# Mutating a minibinder against an AraC effector-binding domain

The target is an AraC effector-binding domain-containing protein from Paenibacillus.

Target sequence: MTIENQVQIIDLPEMHFVGLYLTSPFKDHDPVRVEEMKREFNNRKGEIEHVIHPERYYCPSYSSEVLFTYLICMEVESLSNIPKGMIGFTIPPHRYAKVKSKEDPYQCIHDHLNRNGLHNDRRALALEIYPIDHPVWPDEAEVYIPLSEGQPEKGE

Starting binder: MRKVTFDDKVFEGNSNYYVDNEEFIDELIEELKEYGKDLEKYLTLFLMLVAVLGMSEEEAYEEVIKFIKQ

Structure prediction before any mutation:
Amino acid sequence: MTIENQVQIIDLPEMHFVGLYLTSPFKDHDPVRVEEMKREFNNRKGEIEHVIHPERYYCPSYSSEVLFTYLICMEVESLSNIPKGMIGFTIPPHRYAKVKSKEDPYQCIHDHLNRNGLHNDRRALALEIYPIDHPVWPDEAEVYIPLSEGQPEKGE
Amino acid sequence: MRKVTFDDKVFEGNSNYYVDNEEFIDELIEELKEYGKDLEKYLTLFLMLVAVLGMSEEEAYEEVIKFIKQ
Repeated sequence: MTIENQVQIIDLPEMHFVGLYLTSPFKDHDPVRVEEMKREFNNRKGEIEHVIHPERYYCPSYSSEVLFTYLICMEVESLSNIPKGMIGFTIPPHRYAKVKSKEDPYQCIHDHLNRNGLHNDRRALALEIYPIDHPVWPDEAEVYIPLSEGQPEKGE
Repeated sequence: MRKVTFDDKVFEGNSNYYVDNEEFIDELIEELKEYGKDLEKYLTLFLMLVAVLGMSEEEAYEEVIKFIKQ
């Protein structure tokens, strides 16, 4: 259960995802293409087999200053029979800082990490989870920032 | 085990790797621009090989080039 503006530390198990992707240089970013991809996802998500949570979707993200990335996926039990034009992938178990915030989820997490000497694991994917019906950023998003497993050298 | 399935190919790896080398990425974009609309497909593969499978930037580049030439 996520309490508004309250950061929680949680461990998630190994997860498998199947979905659509868009990666482009930031200078070539086109919001129309993102909207087209969301429409394609809504039209095609029924093709994805072995969906675990049909009531929500995931946007895994990778931080880059040069590349715009957008992934929109369903969590699945296994990576079999990937639909044409979709990507399938597995991420390992990992610890996250999780928040739901109508104001600023990333700032909430950032402040919490700094106060507690925790660190974003920039080598792992962040996650945004939305309800399948009426997804609204940030109000309806649960944001997960992966944490480093090592000891922090400052801010402990 | 980490896996990426992309265009009916399966890639496997063991660890995460962070890509923050903007110069490398800029050069990769310039090199791959000649592939037109497939640029974004190949950048996606590159990113997943690095971020999910933990390949180095150089290893991921070589895998992308092999994928293109198949």

Every structure and binding effect here is computed, so however plausible, none has been measured.

## 1. Leu43→Lys

Leu43, in the binder's second helix, rests against the target's Thr23. Is Leu43→Lys predicted to hold the target more firmly than the starting design does?

No, far less firmly. The variant has no reliable docked position, probably because a charged group is costly where the two surfaces pack together. The starting sequence remains the working design.

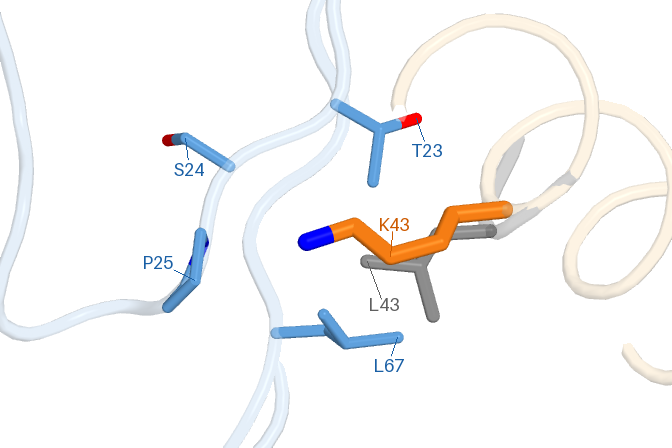
Leu43→Lys near target Thr23 and Leu67, with the old side chain gray, the new one orange and target residues blue. Dashes in these pictures mark polar contacts in a single prediction; some don't hold up in repeat predictions, and the text doesn't count them.

## 2. Asp20→Asn + Met48→Arg

The binder's loop residue Asp20 has no lasting contact, while Met48, in the second helix, lies against target Ile87 and Phe89. Is this pair favourable for predicted binding?

No, it is very unfavourable and is dropped. No convincing complex forms. Arginine's charge on a hydrophobic patch is the likelier cause, though neither mutation is tested alone.

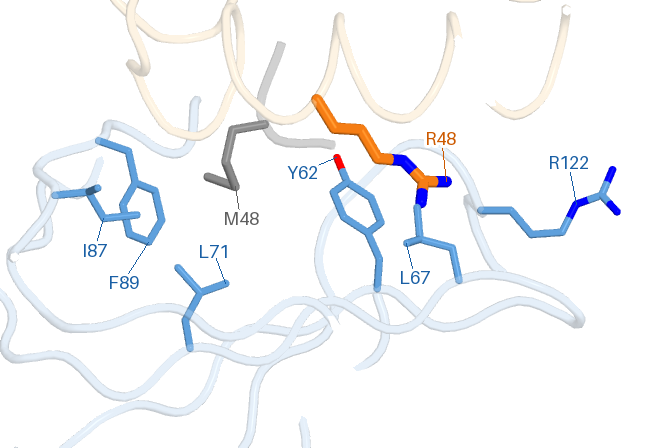
Met48→Arg near target Ile87 and Phe89.

## 3. Glu22→Gly + Leu47→Met

Glu22, in the binder's first helix, touches target Val66 and the similarly charged Glu65. Leu47, in the second, meets target Tyr62 and Thr69. Would these mutations strengthen the modelled grip?

No, it stays roughly where it was, and neither is kept. Met47 preserves leucine's contacts, and Gly22 makes none consistently. Binder Met48 reaches target Leu71, but binder Ile29 leaves target Pro25 and Leu67, so gains and losses may cancel.

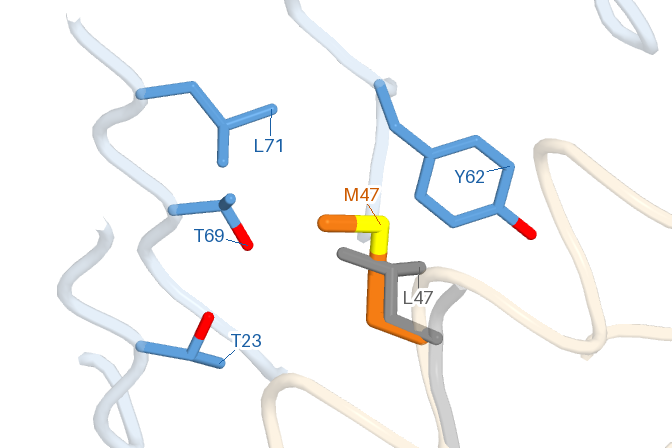
Leu47→Met near target Tyr62 and Thr69.

## 4. Tyr18→Phe + Glu31→Leu

The binder's loop residue Tyr18 hydrogen-bonds to target Arg122 and leans on both Arg122 and Arg123. Glu31, in the first helix, has no regular partner. Will the variant engage the target more strongly?

No, less strongly by prediction, so it is set aside. Its placement becomes uncertain. Phenylalanine lacks tyrosine's hydrogen-bonding hydroxyl, which may matter, although Leu31 could also contribute.

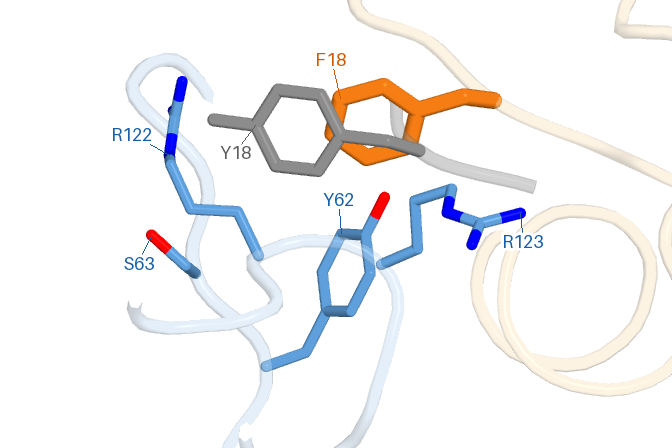
Tyr18→Phe near target Arg122 and Arg123.

## 5. Val19→Ile + Ala51→Gln

The binder's Val19, in the loop, and Ala51, in the second helix, both touch target Tyr62, and Val19 adds a backbone hydrogen bond. Is this variant likely to gain or lose affinity?

Likely neither, and the working design stands. Ile19 loses steady contact while Gln51 still meets Tyr62, suggesting some tolerance around this ring.

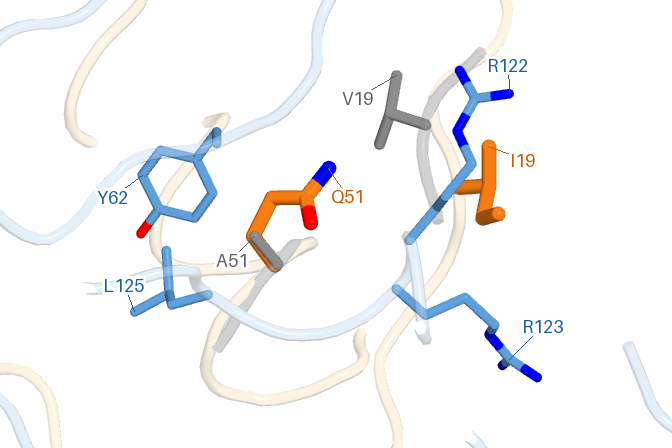
Ala51→Gln and Val19→Ile near target Tyr62 and Arg122.

## 6. Lys3→Thr + Lys41→Met

Lys3, in the binder's first strand, makes a backbone hydrogen bond with target Thr90. Lys41, in the second helix, only grazes target Tyr21. Does the variant retain less predicted affinity?

Yes, it retains less and is discarded. No dependable binding arrangement emerges. Threonine could make the same backbone bond, so the contacts leave the loss unexplained.

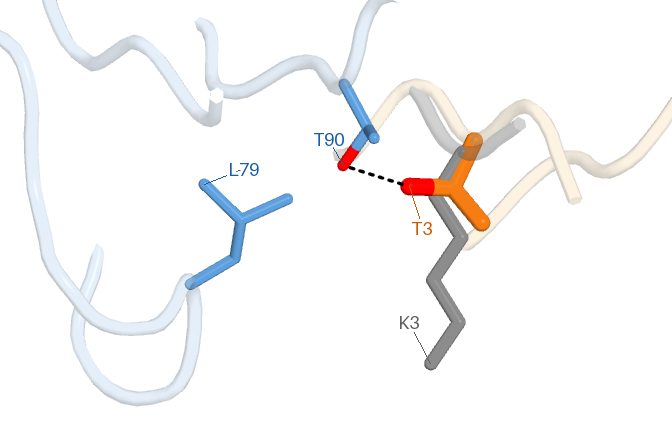
Lys3→Thr near target Leu79 and Thr90.

## 7. Thr5→Ile + Glu22→Asp

Thr5, in the binder's first strand, touches target Ile82 and Gly88 and pairs with Gly88's backbone. Binder Glu22 sits against target Glu65 and Val66. Is the target expected to be bound more firmly?

Yes, far more firmly, and both mutations enter the working design. Ile5 keeps threonine's contacts and adds target Leu79. Asp22 keeps glutamate's neighbours, and binder Asp26 now meets target Val66. Better hydrophobic packing at position 5 is a plausible reason, but the pair shares the credit.

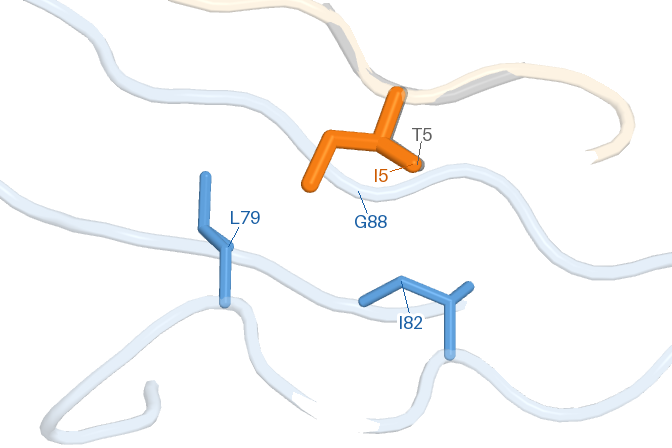
Thr5→Ile near target Leu79, Ile82 and Gly88.

## 8. Ile25→Val + Glu40→Ala

Ile25, in the binder's first helix, covers target Val66 and Leu67. Glu40, in the second, touches target Thr23 and Ser24 and forms a salt bridge with Arg33. Is this a favourable change?

No, the prediction is unfavourable, and the pair is dropped. Val25 keeps both partners, but Ala40 only brushes the target, and binder Asn16, Asp26 and Ile29 each lose a contact. The missing salt bridge is a reasonable suspect.

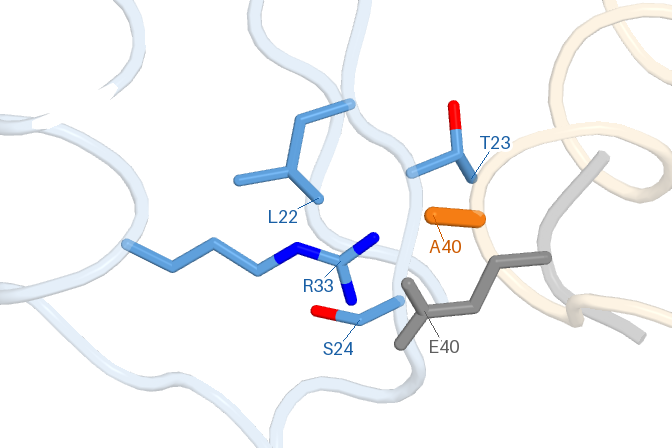
Glu40→Ala near target Thr23, Ser24 and Arg33.

## 9. Asn16→Asp + Asp22→Pro

The binder's loop residue Asn16 makes a backbone hydrogen bond to target Arg123, and Asp22 lies against target Glu65 and Val66. Would these mutations strengthen the grip?

Yes, predicted binding strengthens, and both are carried forward. Asp16 has no steady contact, Pro22 touches Glu65, and binder Asp20 gains hydrogen bonds to target Ser64 and the Glu65 backbone. Proline removes a like charge and may also steady the helix's beginning, which the earlier glycine would not do.

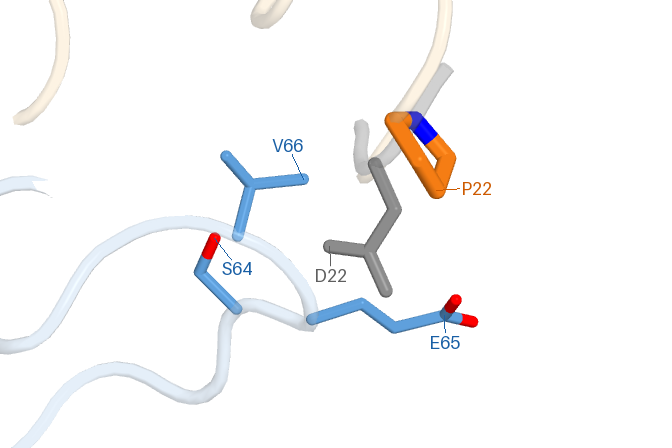
Asp22→Pro near target Ser64, Glu65 and Val66.

## 10. Val19→Tyr + Glu40→Ala

Binder Val19 now only skims target Tyr62, while Glu40 still touches target Thr23 and Ser24 and pairs with Arg33. Will this variant engage the target more strongly?

No, the modelled engagement weakens, and it is not kept. Tyr19 reaches target Arg122, but Ala40 gives up the salt bridge. Both variants with Ala40 fall behind, which implicates that loss without isolating it.

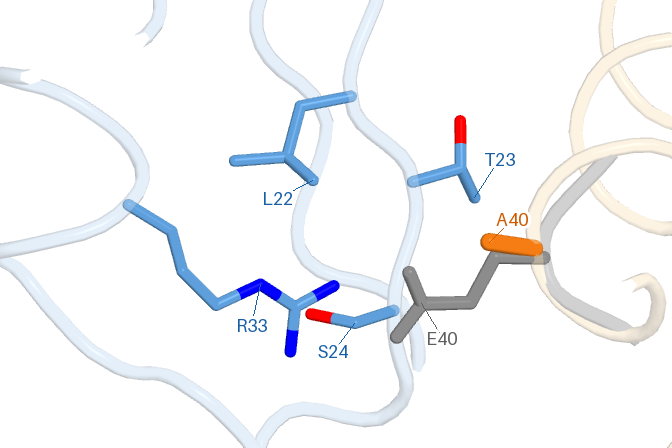
Glu40→Ala near target Leu22, Thr23 and Arg33.

## 11. Asp16→Trp + Met48→Asn

Binder Asp16 has no consistent partner, and Met48 packs against target Ile87 and Phe89. Is affinity likely to rise or fall?

It is predicted to fall sharply, so the pair is discarded. The binder finds no trustworthy position. Asparagine, like arginine earlier, is a polar replacement on a greasy patch, though bulky Trp16 may also interfere.

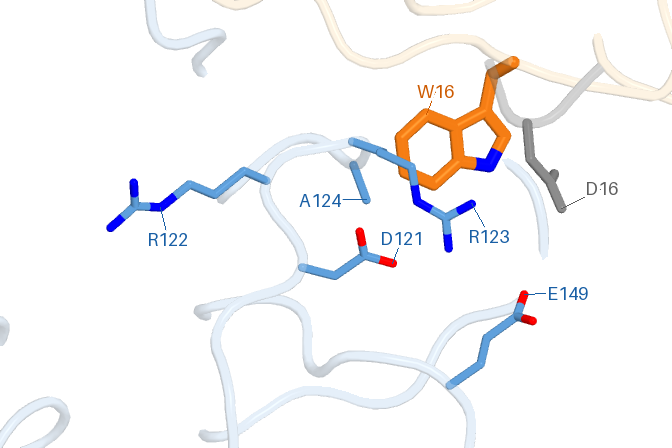
Asp16→Trp near target Arg122 and Arg123, with the variant laid onto the earlier design's pose.

## 12. Arg2→Thr + Val4→Tyr

In the binder's first strand, Arg2 touches target Pro92 and Val4 touches target Ile87. Does the variant retain less computed affinity than the working design?

Yes, much less, and it is dropped. Yet both contacts survive, Tyr4 adds target Phe89, and binder Met48 reaches target Leu71. Binder Asp26 does leave target Val66, but that hardly explains so large a loss.

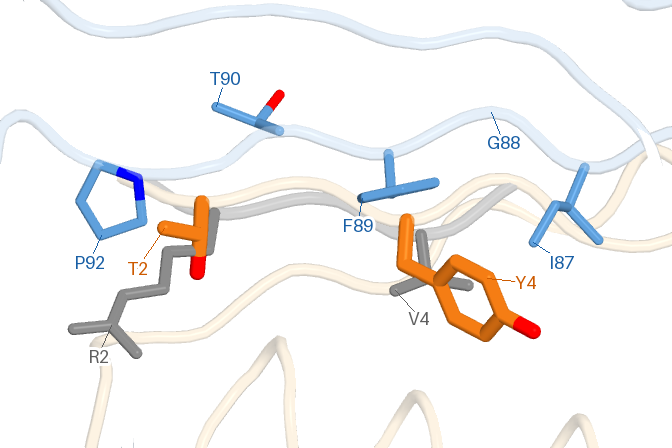
Val4→Tyr and Arg2→Thr near target Ile87, Phe89 and Pro92.

## 13. Ile29→Asn

Ile29, in the binder's first helix, rests on target Pro25 and Leu67. Does Ile29→Asn leave the target more firmly bound in the model?

No, far less firmly, so isoleucine stays. Asn29 makes no lasting contact, and binder Asp20 loses its hold on target Ser64. This lone mutation suggests that position 29 needs a nonpolar side chain.

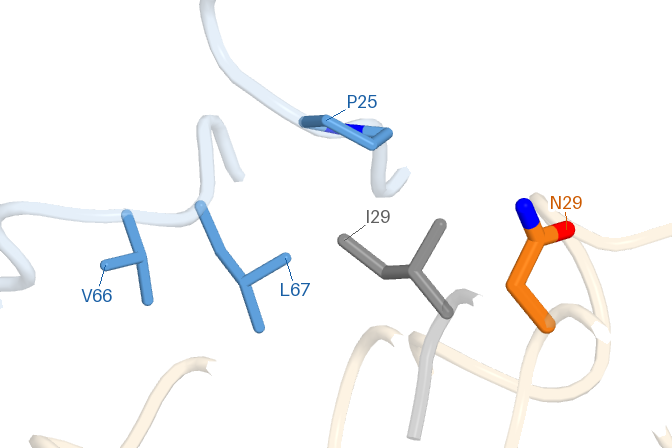
Ile29→Asn near target Pro25 and Leu67.

## 14. Asp16→Glu + Pro22→Glu

Binder Asp16 lacks a regular contact, and Pro22 touches target Glu65. Is this pair favourable for binding?

No, it is predicted to be strongly unfavourable and is set aside. Glu16 finds no partner either. Glu22 reaches target Val66 but puts a negative charge back beside Glu65. That repulsion and the loss of proline's rigidity may both count.

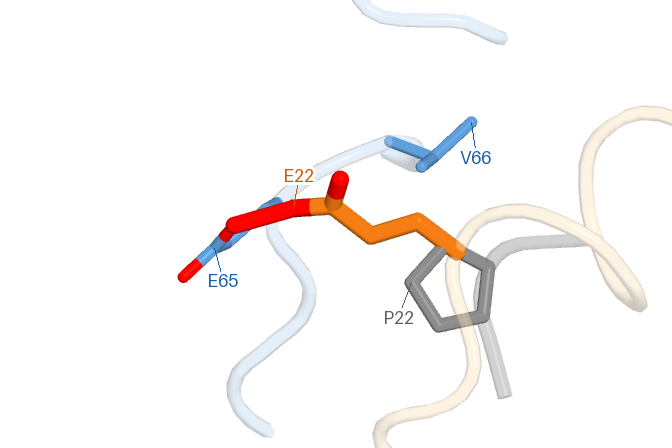
Pro22→Glu near target Glu65 and Val66.

## 15. Lys3→Leu + Phe6→Trp

In the binder's first strand, Lys3 pairs with the backbone of target Thr90, and Phe6 packs against target Tyr21 and Ile87. Would these mutations tighten the predicted grip?

No, they loosen it greatly and are not kept. Leu3 preserves the pairing and adds target Leu79, but Trp6 loses Tyr21. The larger ring may fit poorly, although the other variant lacking Lys3 also declines.

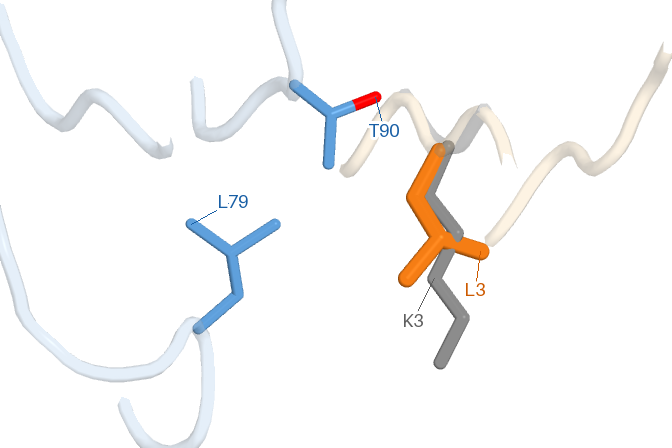
Lys3→Leu near target Leu79 and Thr90.

## 16. Leu47→Met

Binder Leu47 now touches target Tyr62 and Leu67. Will Leu47→Met alone let the binder engage the target more strongly?

Yes, the prediction improves, and the mutation is kept. Met47 holds both partners and adds target Ser63, Phe68 and Thr69. Its flexible chain probably follows this surface more closely. It brought no net gain alongside Gly22, so the surrounding sequence may matter.

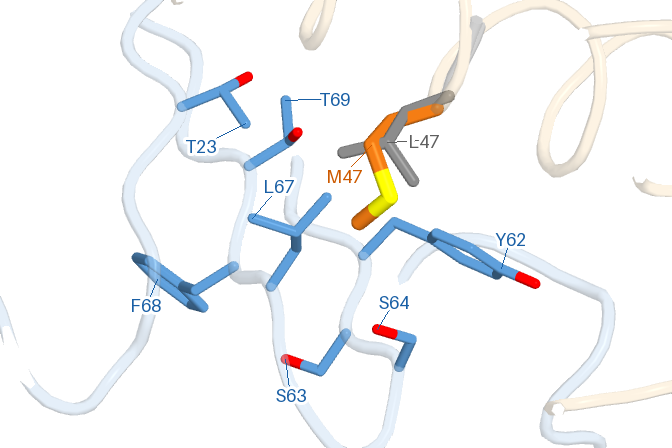
Leu47→Met near target Tyr62, Ser63, Leu67, Phe68 and Thr69.

## What the predictions favor

The best design carries Thr5→Ile + Asn16→Asp + Glu22→Pro + Leu47→Met. Its modelled interface is confident, and it is predicted to bind far better than the start.

Final binder: MRKVIFDDKVFEGNSDYYVDNPEFIDELIEELKEYGKDLEKYLTLFMMLVAVLGMSEEEAYEEVIKFIKQ

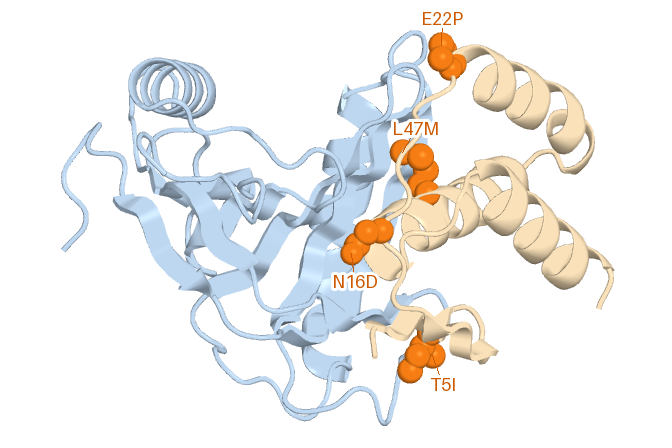
The final complex, with the target pale blue, the binder pale orange and side chains that differ from the start as orange spheres.

The predictions favor a binder strand that pairs with target Gly88 and Thr90, with Ile5 against target Leu79 and Ile82. They favor hydrophobic helix residues: Ile29 and Leu43 on target Leu67, Met47 across target Tyr62 and Thr69, and Met48 on target Ile87 and Phe89.

Among polar contacts, they support keeping binder Glu40 opposite target Arg33 and binder Tyr18 beside target Arg122. Next to target Glu65, proline at binder position 22 appears preferable to an acid.

Polar or charged side chains at binder positions 29, 43 and 48 are best avoided, as probably are larger residues at 4 and 6. Evidence from paired mutations remains tentative, and extra contacts alone do not ensure better predicted binding.